A binder to small ribosomal subunit protein uS17 from Planctomycetota faces a chemically mixed surface. A loop rich in lysine and arginine leads into strands where leucine, methionine and tyrosine lie among charged side chains. The problem is to cover the nonpolar groups without stripping water from charges that find no partner in return.

The target sequence is: MAEGQTQVQETSKRKLRRLDQGVVIADGRNKTIKVAVEYMVKHSRYNKYLRKQITHHVHDEQNEAKIGDTVEIMECRPISKTKNWRMVRVLKKAEV

The starting design, an 85-residue minibinder, is: HHHHEEEEEEREALIIQLDILMDQFDYLNDEHKRKVKRFYKEAEERGGYVSKKEEEEYYEMQTIYLQKRQALMKRIVKVMEKLDQ

The predicted pose of the binder on its target:
């Protein structure tokens, strides 16, 4: 059989990355933005729902995102101690 | 005091709606956790290998979850804001 014996090396063991989305709240560093991601969690003891926010330092290779933009982000290998997300694309631009 | 019954009924309806939406939110999150856990368990049973097709399915699953999550969060926030009025 000439064709069916290819091994696909890129399907080997690897950790798939998480996606998330949020709003850019700071862009003060070159190629680094700060993205706020909003969550809701159920407080099991009190049966209440809480809004929570987490911020990530996100790598923006093209300096594309601006404060107020909604962006999609992907978890990546740590670029620095505090930066382990990268920007995938801008989902919605901030209104001027 | 009898004139406040309509307002109390409207508030009770909003509380019920909020409970329903929050249950849907919990189900969505729990369903997603189960799907991810199953995906990794099945991959581990194959020695940790993930095909390109399986990788694409994983990221599709993530995108769909985020879209549904955002939609539910917006609905929940809207009801919560009405209750704060």
């Amino acid at each position: 059989m000439a064709e069916g014996q290819t091994q696909v090396q890129e399907t080997s063991k690897r950790k798939l990355r998480r996606l998330d989305q949020g709003v850019v709240i700071a862009d003060g560093r070159n190629k680094t933005i700060k993205v706020a991601v909003e969550y809701m969690v159920k407080h099991s003891r009190y049966n209440k729902y809480l809004r929570k926010q987490i911020t990530h330092h996100v790598h923006d290779e093209q300096n594309e995102a601006k404060i107020g933009d909604t962006v999609e982000i992907m978890e990546c290998r740590p670029i620095s101690k505090t930066k382990n997300w990268r920007m995938v694309r801008v989902l919605k631009k901030a209104e001027v | 005091h009898h004139h406040h019954e309509e307002e109390e009924e409207e508030r009770e309806a909003l509380i019920i709606q909020l409970d329903i939406l929050m249950d849907q939110f919990d189900y969505l999150n729990d369903e997603h956790k189960r799907k991810v856990k199953r995906f990794y368990k099945e991959a581990e049973e194959r020695g940790g290998y993930v095909s390109k097709k399986e990788e694409e399915e994983y990221y599709e699953m993530q995108t769909i979850y985020l879209q549904k999550r955002q939609a539910l969060m917006k609905r929940i926030v809207k009801v919560m804001e009405k209750l704060d009025q």

All structures and effects on binding described here come from computation, and none is measured.

The binder has two helices joined by a loop. At the outset, helix 1 meets target L16, M40, K42 and Y49, the loop lies against target S12 and K13, and helix 2 runs from the target's basic loop across its strands. Each round is compared with the parent sequence, meaning the best design so far.

## Round 1: Q62I

Binder Q62, in helix 2, rests against target L19. The swap to isoleucine is predicted to be neutral and is not kept. I62 meets the same leucine, so greater hydrophobicity alone seems to add little here.

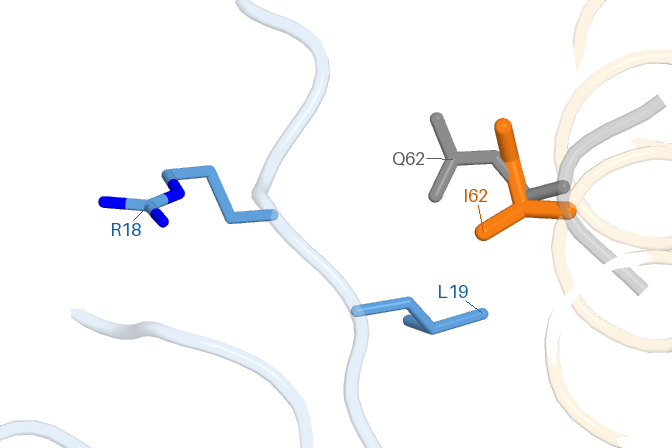
Q62I beside target R18 and L19, with the old side chain gray, the new one orange and target residues blue. Each close-up shows one of several predicted models, with close polar atoms joined by dashes; the discussion ignores those that don't recur across predictions.

## Round 2: F39L, E55L and R69M

Binder F39 in helix 1 and E55 in helix 2 both touch target L16, and E55 forms a salt bridge with target R14. R69, also in helix 2, grazes target E38 and Y39. With all three replaced, the design is far less likely to bind, by the model. No reliable binding geometry emerges, so contacts cannot assign the blame, and the swaps are dropped.

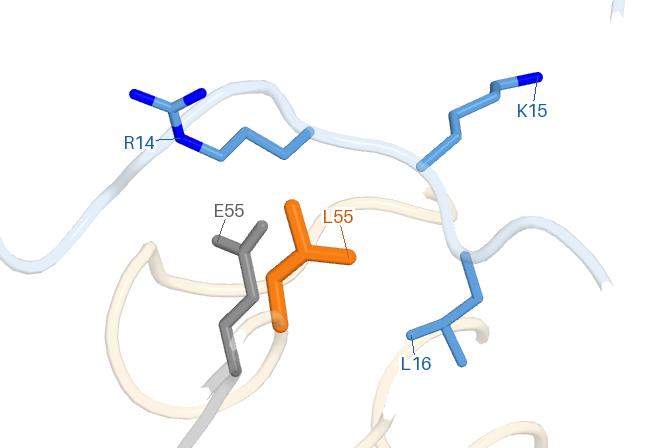
E55L near target R14, K15 and L16.

## Round 3: G48S

G48, in the binder's loop, only brushes target S12, K13 and R14. Serine leaves predicted affinity about the same. It settles against target K13, apparently to little effect, and the parent sequence keeps glycine.

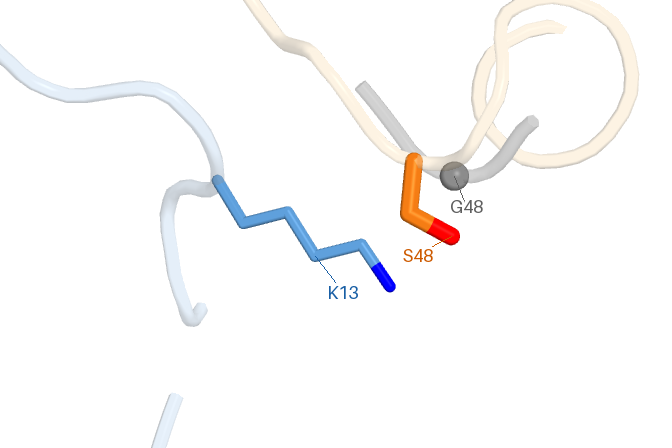
G48S next to target K13.

## Round 4: R69M

This swap alone replaces the binder arginine that skims target E38 and Y39. Predicted affinity is lower, so arginine stays. M69 finds no lasting contact, which suggests that a nonpolar side chain is left exposed where a polar one suits better.

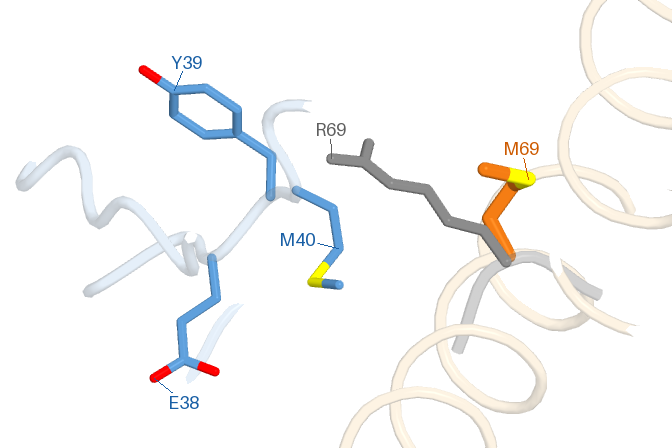
R69M with target E38, Y39 and M40.

## Round 5: M22Q

Binder M22, in helix 1, lies against target Y49. The glutamine variant outperforms in silico and becomes the parent sequence. Q22 keeps the tyrosine contact, binder D26 joins it, and binder E81 gains a salt bridge with target R51, while binder Y40 loses its hydrogen bond to the backbone of target L16. The benefit may come from a small resettling of the interface.

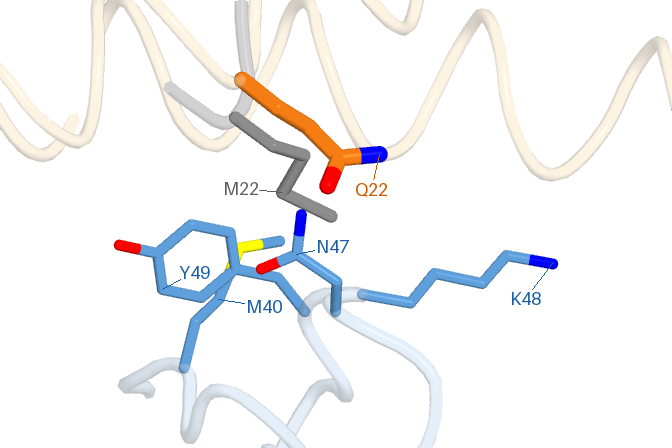
M22Q among target M40, N47, K48 and Y49.

## Round 6: R69Q

Binder R69 now makes glancing contact with target D20 and E38. Glutamine is predicted to be neutral and is not adopted. Like methionine earlier, it has no stable partner, so the difference between them plausibly reflects glutamine's polarity.

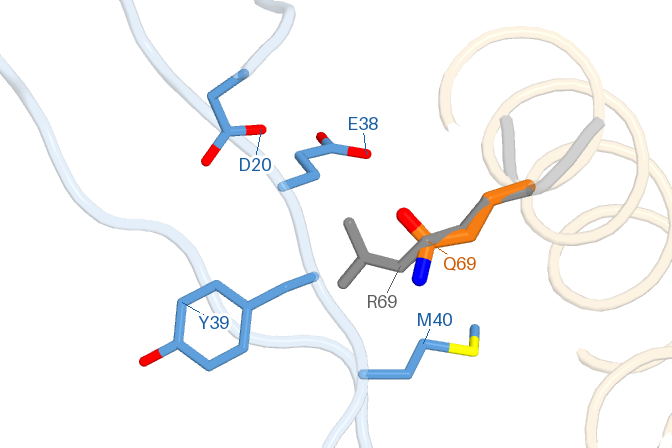
R69Q near target D20, E38, Y39 and M40.

## Round 7: F25E, E55V and R69E

Binder F25, in helix 1, covers target M40 and Y49, E55 touches target L16, and R69 grazes target D20 and E38. The combination is expected to hurt greatly and is discarded. The model cannot place this binder with confidence. Putting charge on a nonpolar patch and a carboxylate near acidic residues could both be costly, but neither is isolated.

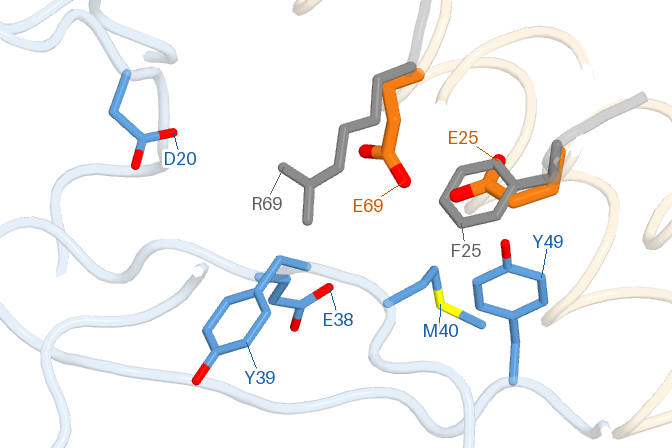
F25E and R69E with target D20, E38, Y39, M40 and Y49.

## Round 8: E55D, Q62M and L66A

Along binder helix 2, E55 meets target L16, Q62 meets target L19, and L66 spans target L19, D20 and Q21. Predicted affinity is far lower after these swaps, and the parent sequence stands. D55 forms a salt bridge with target R14 and M62 stays on L19, but A66 reaches only Q21. Reduced cover of L19 is one possible cause.

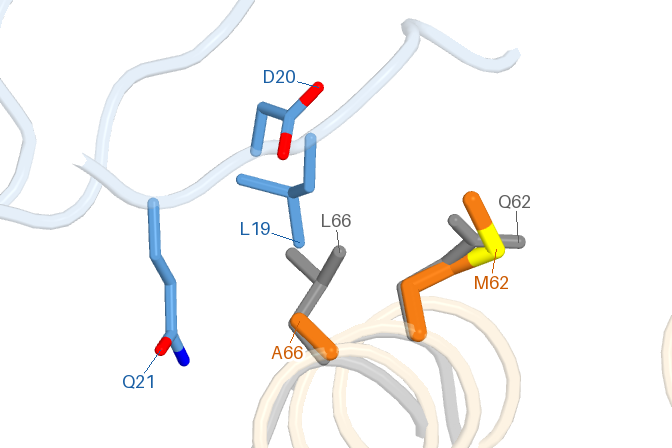
L66A and Q62M beside target L19, D20 and Q21.

## Round 9: Y40K, Y58W and L66P

Binder Y40 in helix 1 and Y58 in helix 2 both contact target L16, while L66 lies over target L19, D20 and Q21. The variant performs about as well as the parent sequence in silico and is not kept.

K40 has no steady partner and P66 leaves L19, but W58 touches target L16 and R17 and hydrogen-bonds to the R17 backbone. Nearby contacts reshuffle, with binder Q62 gaining a hydrogen bond to the target's L19 backbone. Proline usually strains a helix, so gains may be masking losses.

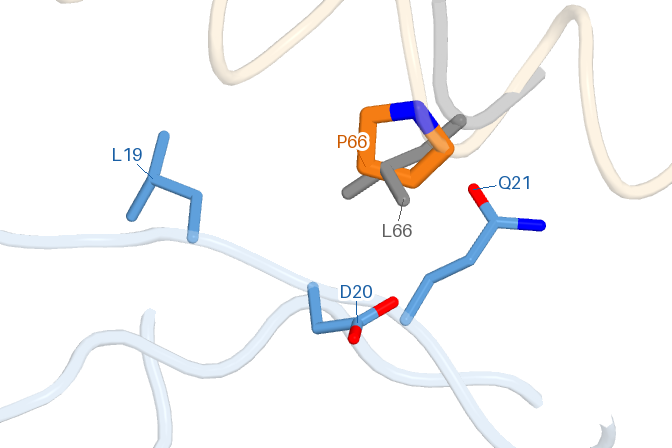
L66P beside target L19, D20 and Q21.

## Round 10: M73L

Binder M73, in helix 2, stretches across target E38, Y39 and M40. Leucine is predicted to be deleterious, so methionine remains. L73 retains Y39 and M40 but loses E38, suggesting that the longer, unbranched side chain follows this strand better.

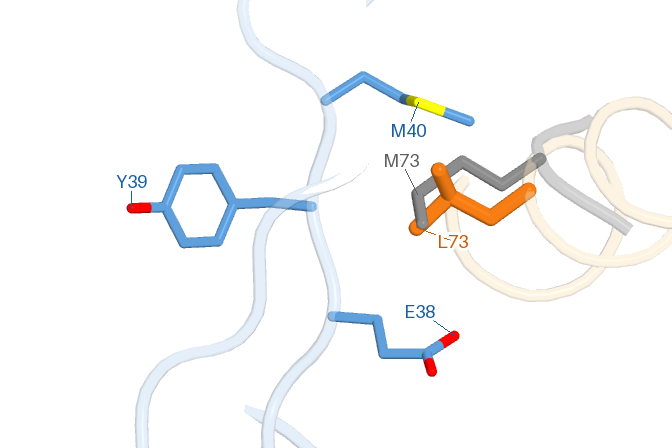
M73L against target E38, Y39 and M40.

## Round 11: Y40E, V50I and S51K

Binder Y40 touches target L16. In the binder's loop, V50 shares a backbone hydrogen bond with target S12, and S51 brushes target E10 and T11. Together the swaps give higher predicted affinity, and all three enter the parent sequence.

I50 keeps the backbone bond and reaches target L16, which E40 only grazes and binder F39, E55 and Y59 release. Binder Q62 gains contact with target R18 and hydrogen bonds to the backbone of R17 and L19. The target's loop may be better seated, though no single swap can take the credit.

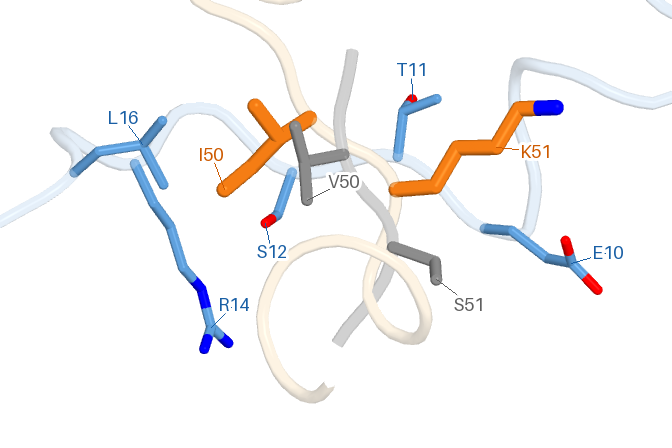
V50I and S51K along target E10, T11, S12, R14 and L16.

## Round 12: Q62Y

Binder Q62 now touches target R18 and L19 and hydrogen-bonds to the backbone of R17 and L19. With tyrosine, the design is more likely to bind, by the model, and the swap is carried forward. Y62 gives up those hydrogen bonds yet stays against R18 and L19. Its broad ring probably suits both arginine and leucine, whereas isoleucine, in an earlier parent sequence, engaged only the leucine.

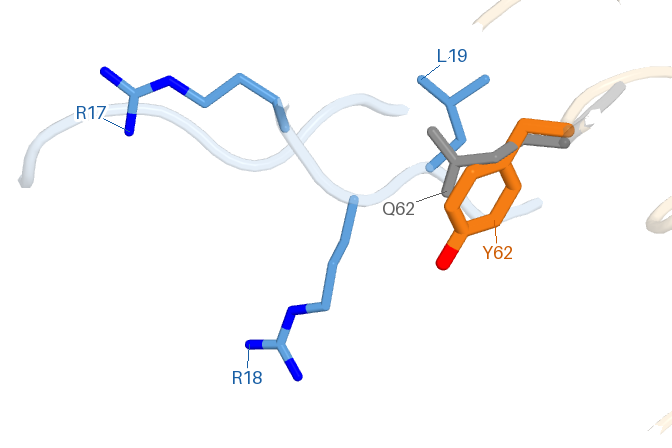
Q62Y with target R17, R18 and L19.

## Round 13: L66F

Binder L66 sits over target L19, D20 and Q21. Phenylalanine underperforms in silico and is set aside. It touches the same residues, but the binder shifts. Although new contacts form elsewhere, binder F25 leaves target Y49, and binder D26 loses its salt bridge with target K42 and its hydrogen bond to Y49. The ring may be too bulky for the original arrangement.

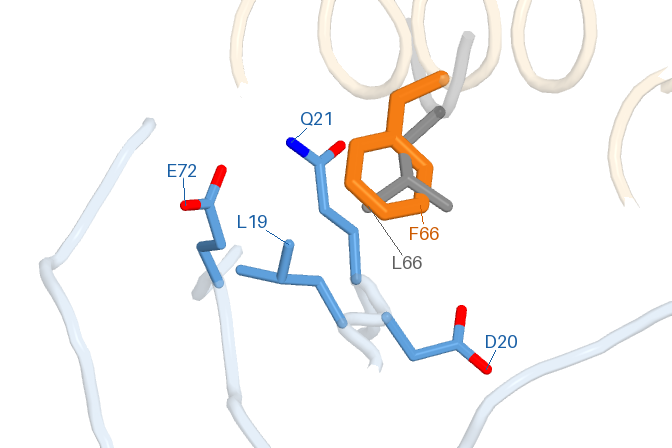
L66F near target L19, D20, Q21 and E72.

## Round 14: K51H, Y62E and Q67S

Binder K51 skims target E10 and T11, Y62 lies on target R18 and L19, and Q67 in helix 2 grazes target Q21. This set is expected to hurt and is not retained. H51 and S67 remain marginal, while E62 loses R18, making removal of the ring the likeliest cause.

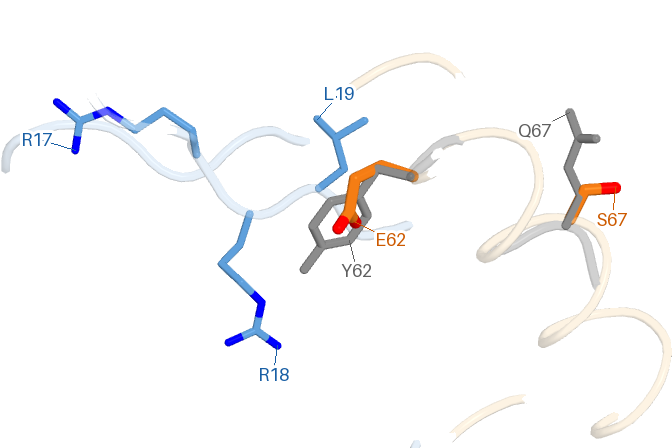
Y62E and Q67S with target R17, R18 and L19.

## Round 15: E40K

Binder E40 has only faint contact with target L16. Reversing its charge is predicted to be neutral, and glutamate stays. K40 lies more fully against L16, but charge here seems to matter little.

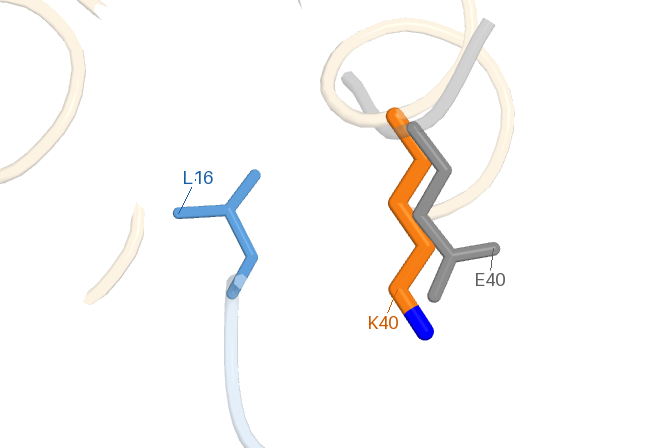
E40K next to target L16.

## Round 16: E55W, R69K and I76T

In binder helix 2, E55 and R69 now form salt bridges with target R14 and D20 respectively, and I76 touches target M40. Predicted affinity is lower with the three swaps, which are dropped.

W55 contacts target R14 and M74, but both salt bridges go and T76 scarcely reaches M40. Binder I50 loses its backbone bond to target S12, and binder Y59 trades its hydrogen bond to target R17 for one to E72. Any of these losses could contribute.

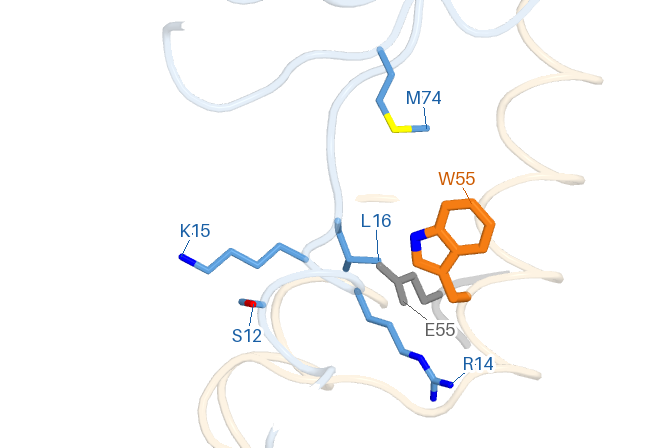
E55W among target S12, R14, K15, L16 and M74.

## Round 17: K51S

This swap restores serine where binder K51 brushes target E10 and T11. Predicted affinity is essentially unchanged, and lysine is retained. S51 only skims target Q9, E10 and T11, so the gain in round 11 probably owes more to Y40E, V50I or both.

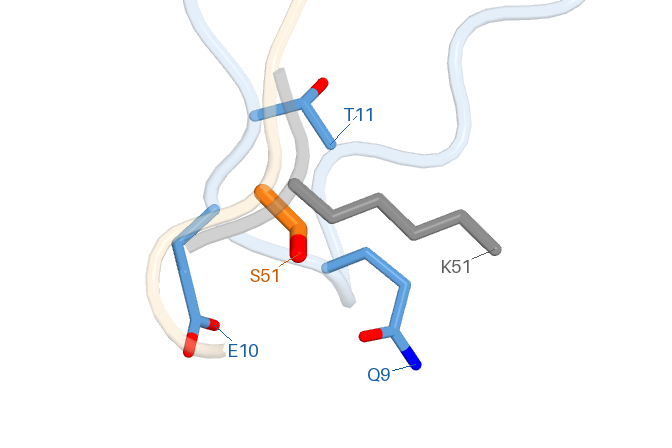
K51S near target Q9, E10 and T11.

## Round 18: Y49D

The binder's own Y49, in its loop, leans on target K13. Aspartate is expected neither to help nor to hurt and is not adopted. D49 merely grazes target T11, implying that the ring's contact with K13 is dispensable.

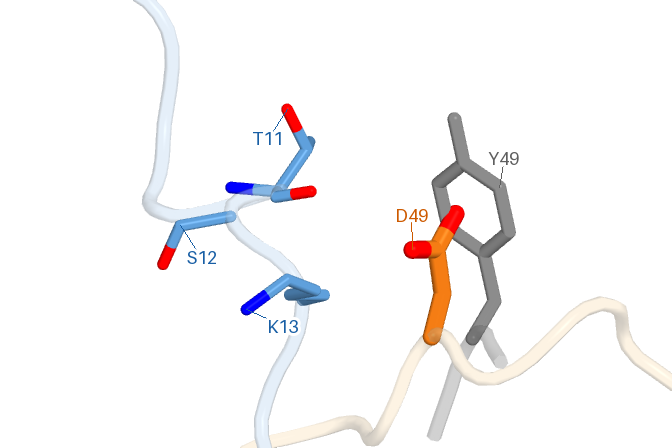
Binder Y49D beside target T11, S12 and K13.

## Round 19: I50V, Y59E and Y62L

Binder I50 bonds to the backbone of target S12 and touches L16. Y59, in helix 2, contacts target L19 and M74 and hydrogen-bonds to the R17 backbone, while Y62 covers target R18 and L19. The swaps are predicted to be strongly deleterious and are rejected.

V50 moves its backbone bond to target R14, E59 and L62 retain only L19, and binder Y58 loses its bond to the target's R17 backbone. Binder K52 also approaches the like charge of target R14. Losing both rings plausibly loosens this region, though the effects cannot be separated.

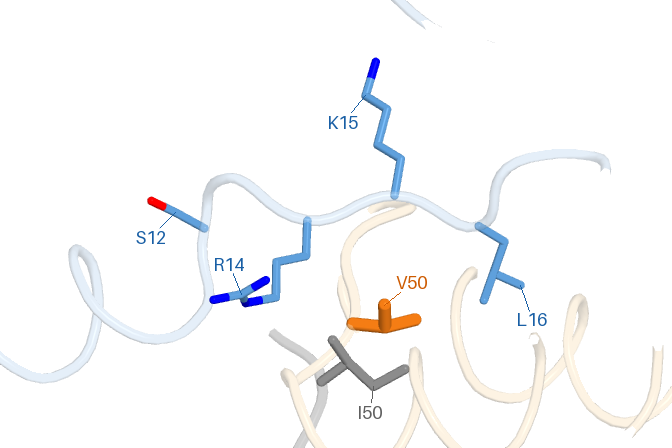
I50V with target S12, R14, K15 and L16.

## The resulting design

The best design comes from round 12, carries M22Q, Y40E, V50I, S51K and Q62Y, and has a confidently modelled interface with far higher predicted affinity than the start.

Its sequence is: HHHHEEEEEEREALIIQLDILQDQFDYLNDEHKRKVKRFEKEAEERGGYIKKKEEEEYYEMYTIYLQKRQALMKRIVKVMEKLDQ

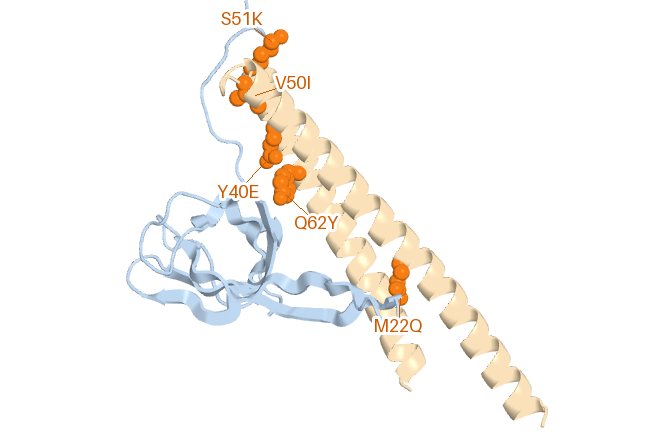
The whole final complex, with the target pale blue, the binder pale orange and side chains that differ from the start as orange spheres.

The predictions favor a binder that lays aromatic side chains along target L16 to L19. Tyrosine at binder position 62 has direct support, while Y58 and Y59 combine packing with hydrogen bonds to the target's R17 backbone. Beside them, leucine is preferred to phenylalanine at 66. Binder I50 holds the target's loop through its backbone and its nonpolar side chain, and E55 pairs with target R14, although neither position is tested alone.

Around target M40 and Y49, the favored design has glutamine at 22, flexible methionine at 73, nonpolar F25 and I76, and D26 paired with target K42. Binder position 69 appears to need a polar side chain, whereas 40, 48, 49 and 51 tolerate the single swaps tried. The predictions argue against extra bulk at 66, leucine at 73, methionine at 69, and combinations that replace the rings at 25, 59 or 62 with glutamate.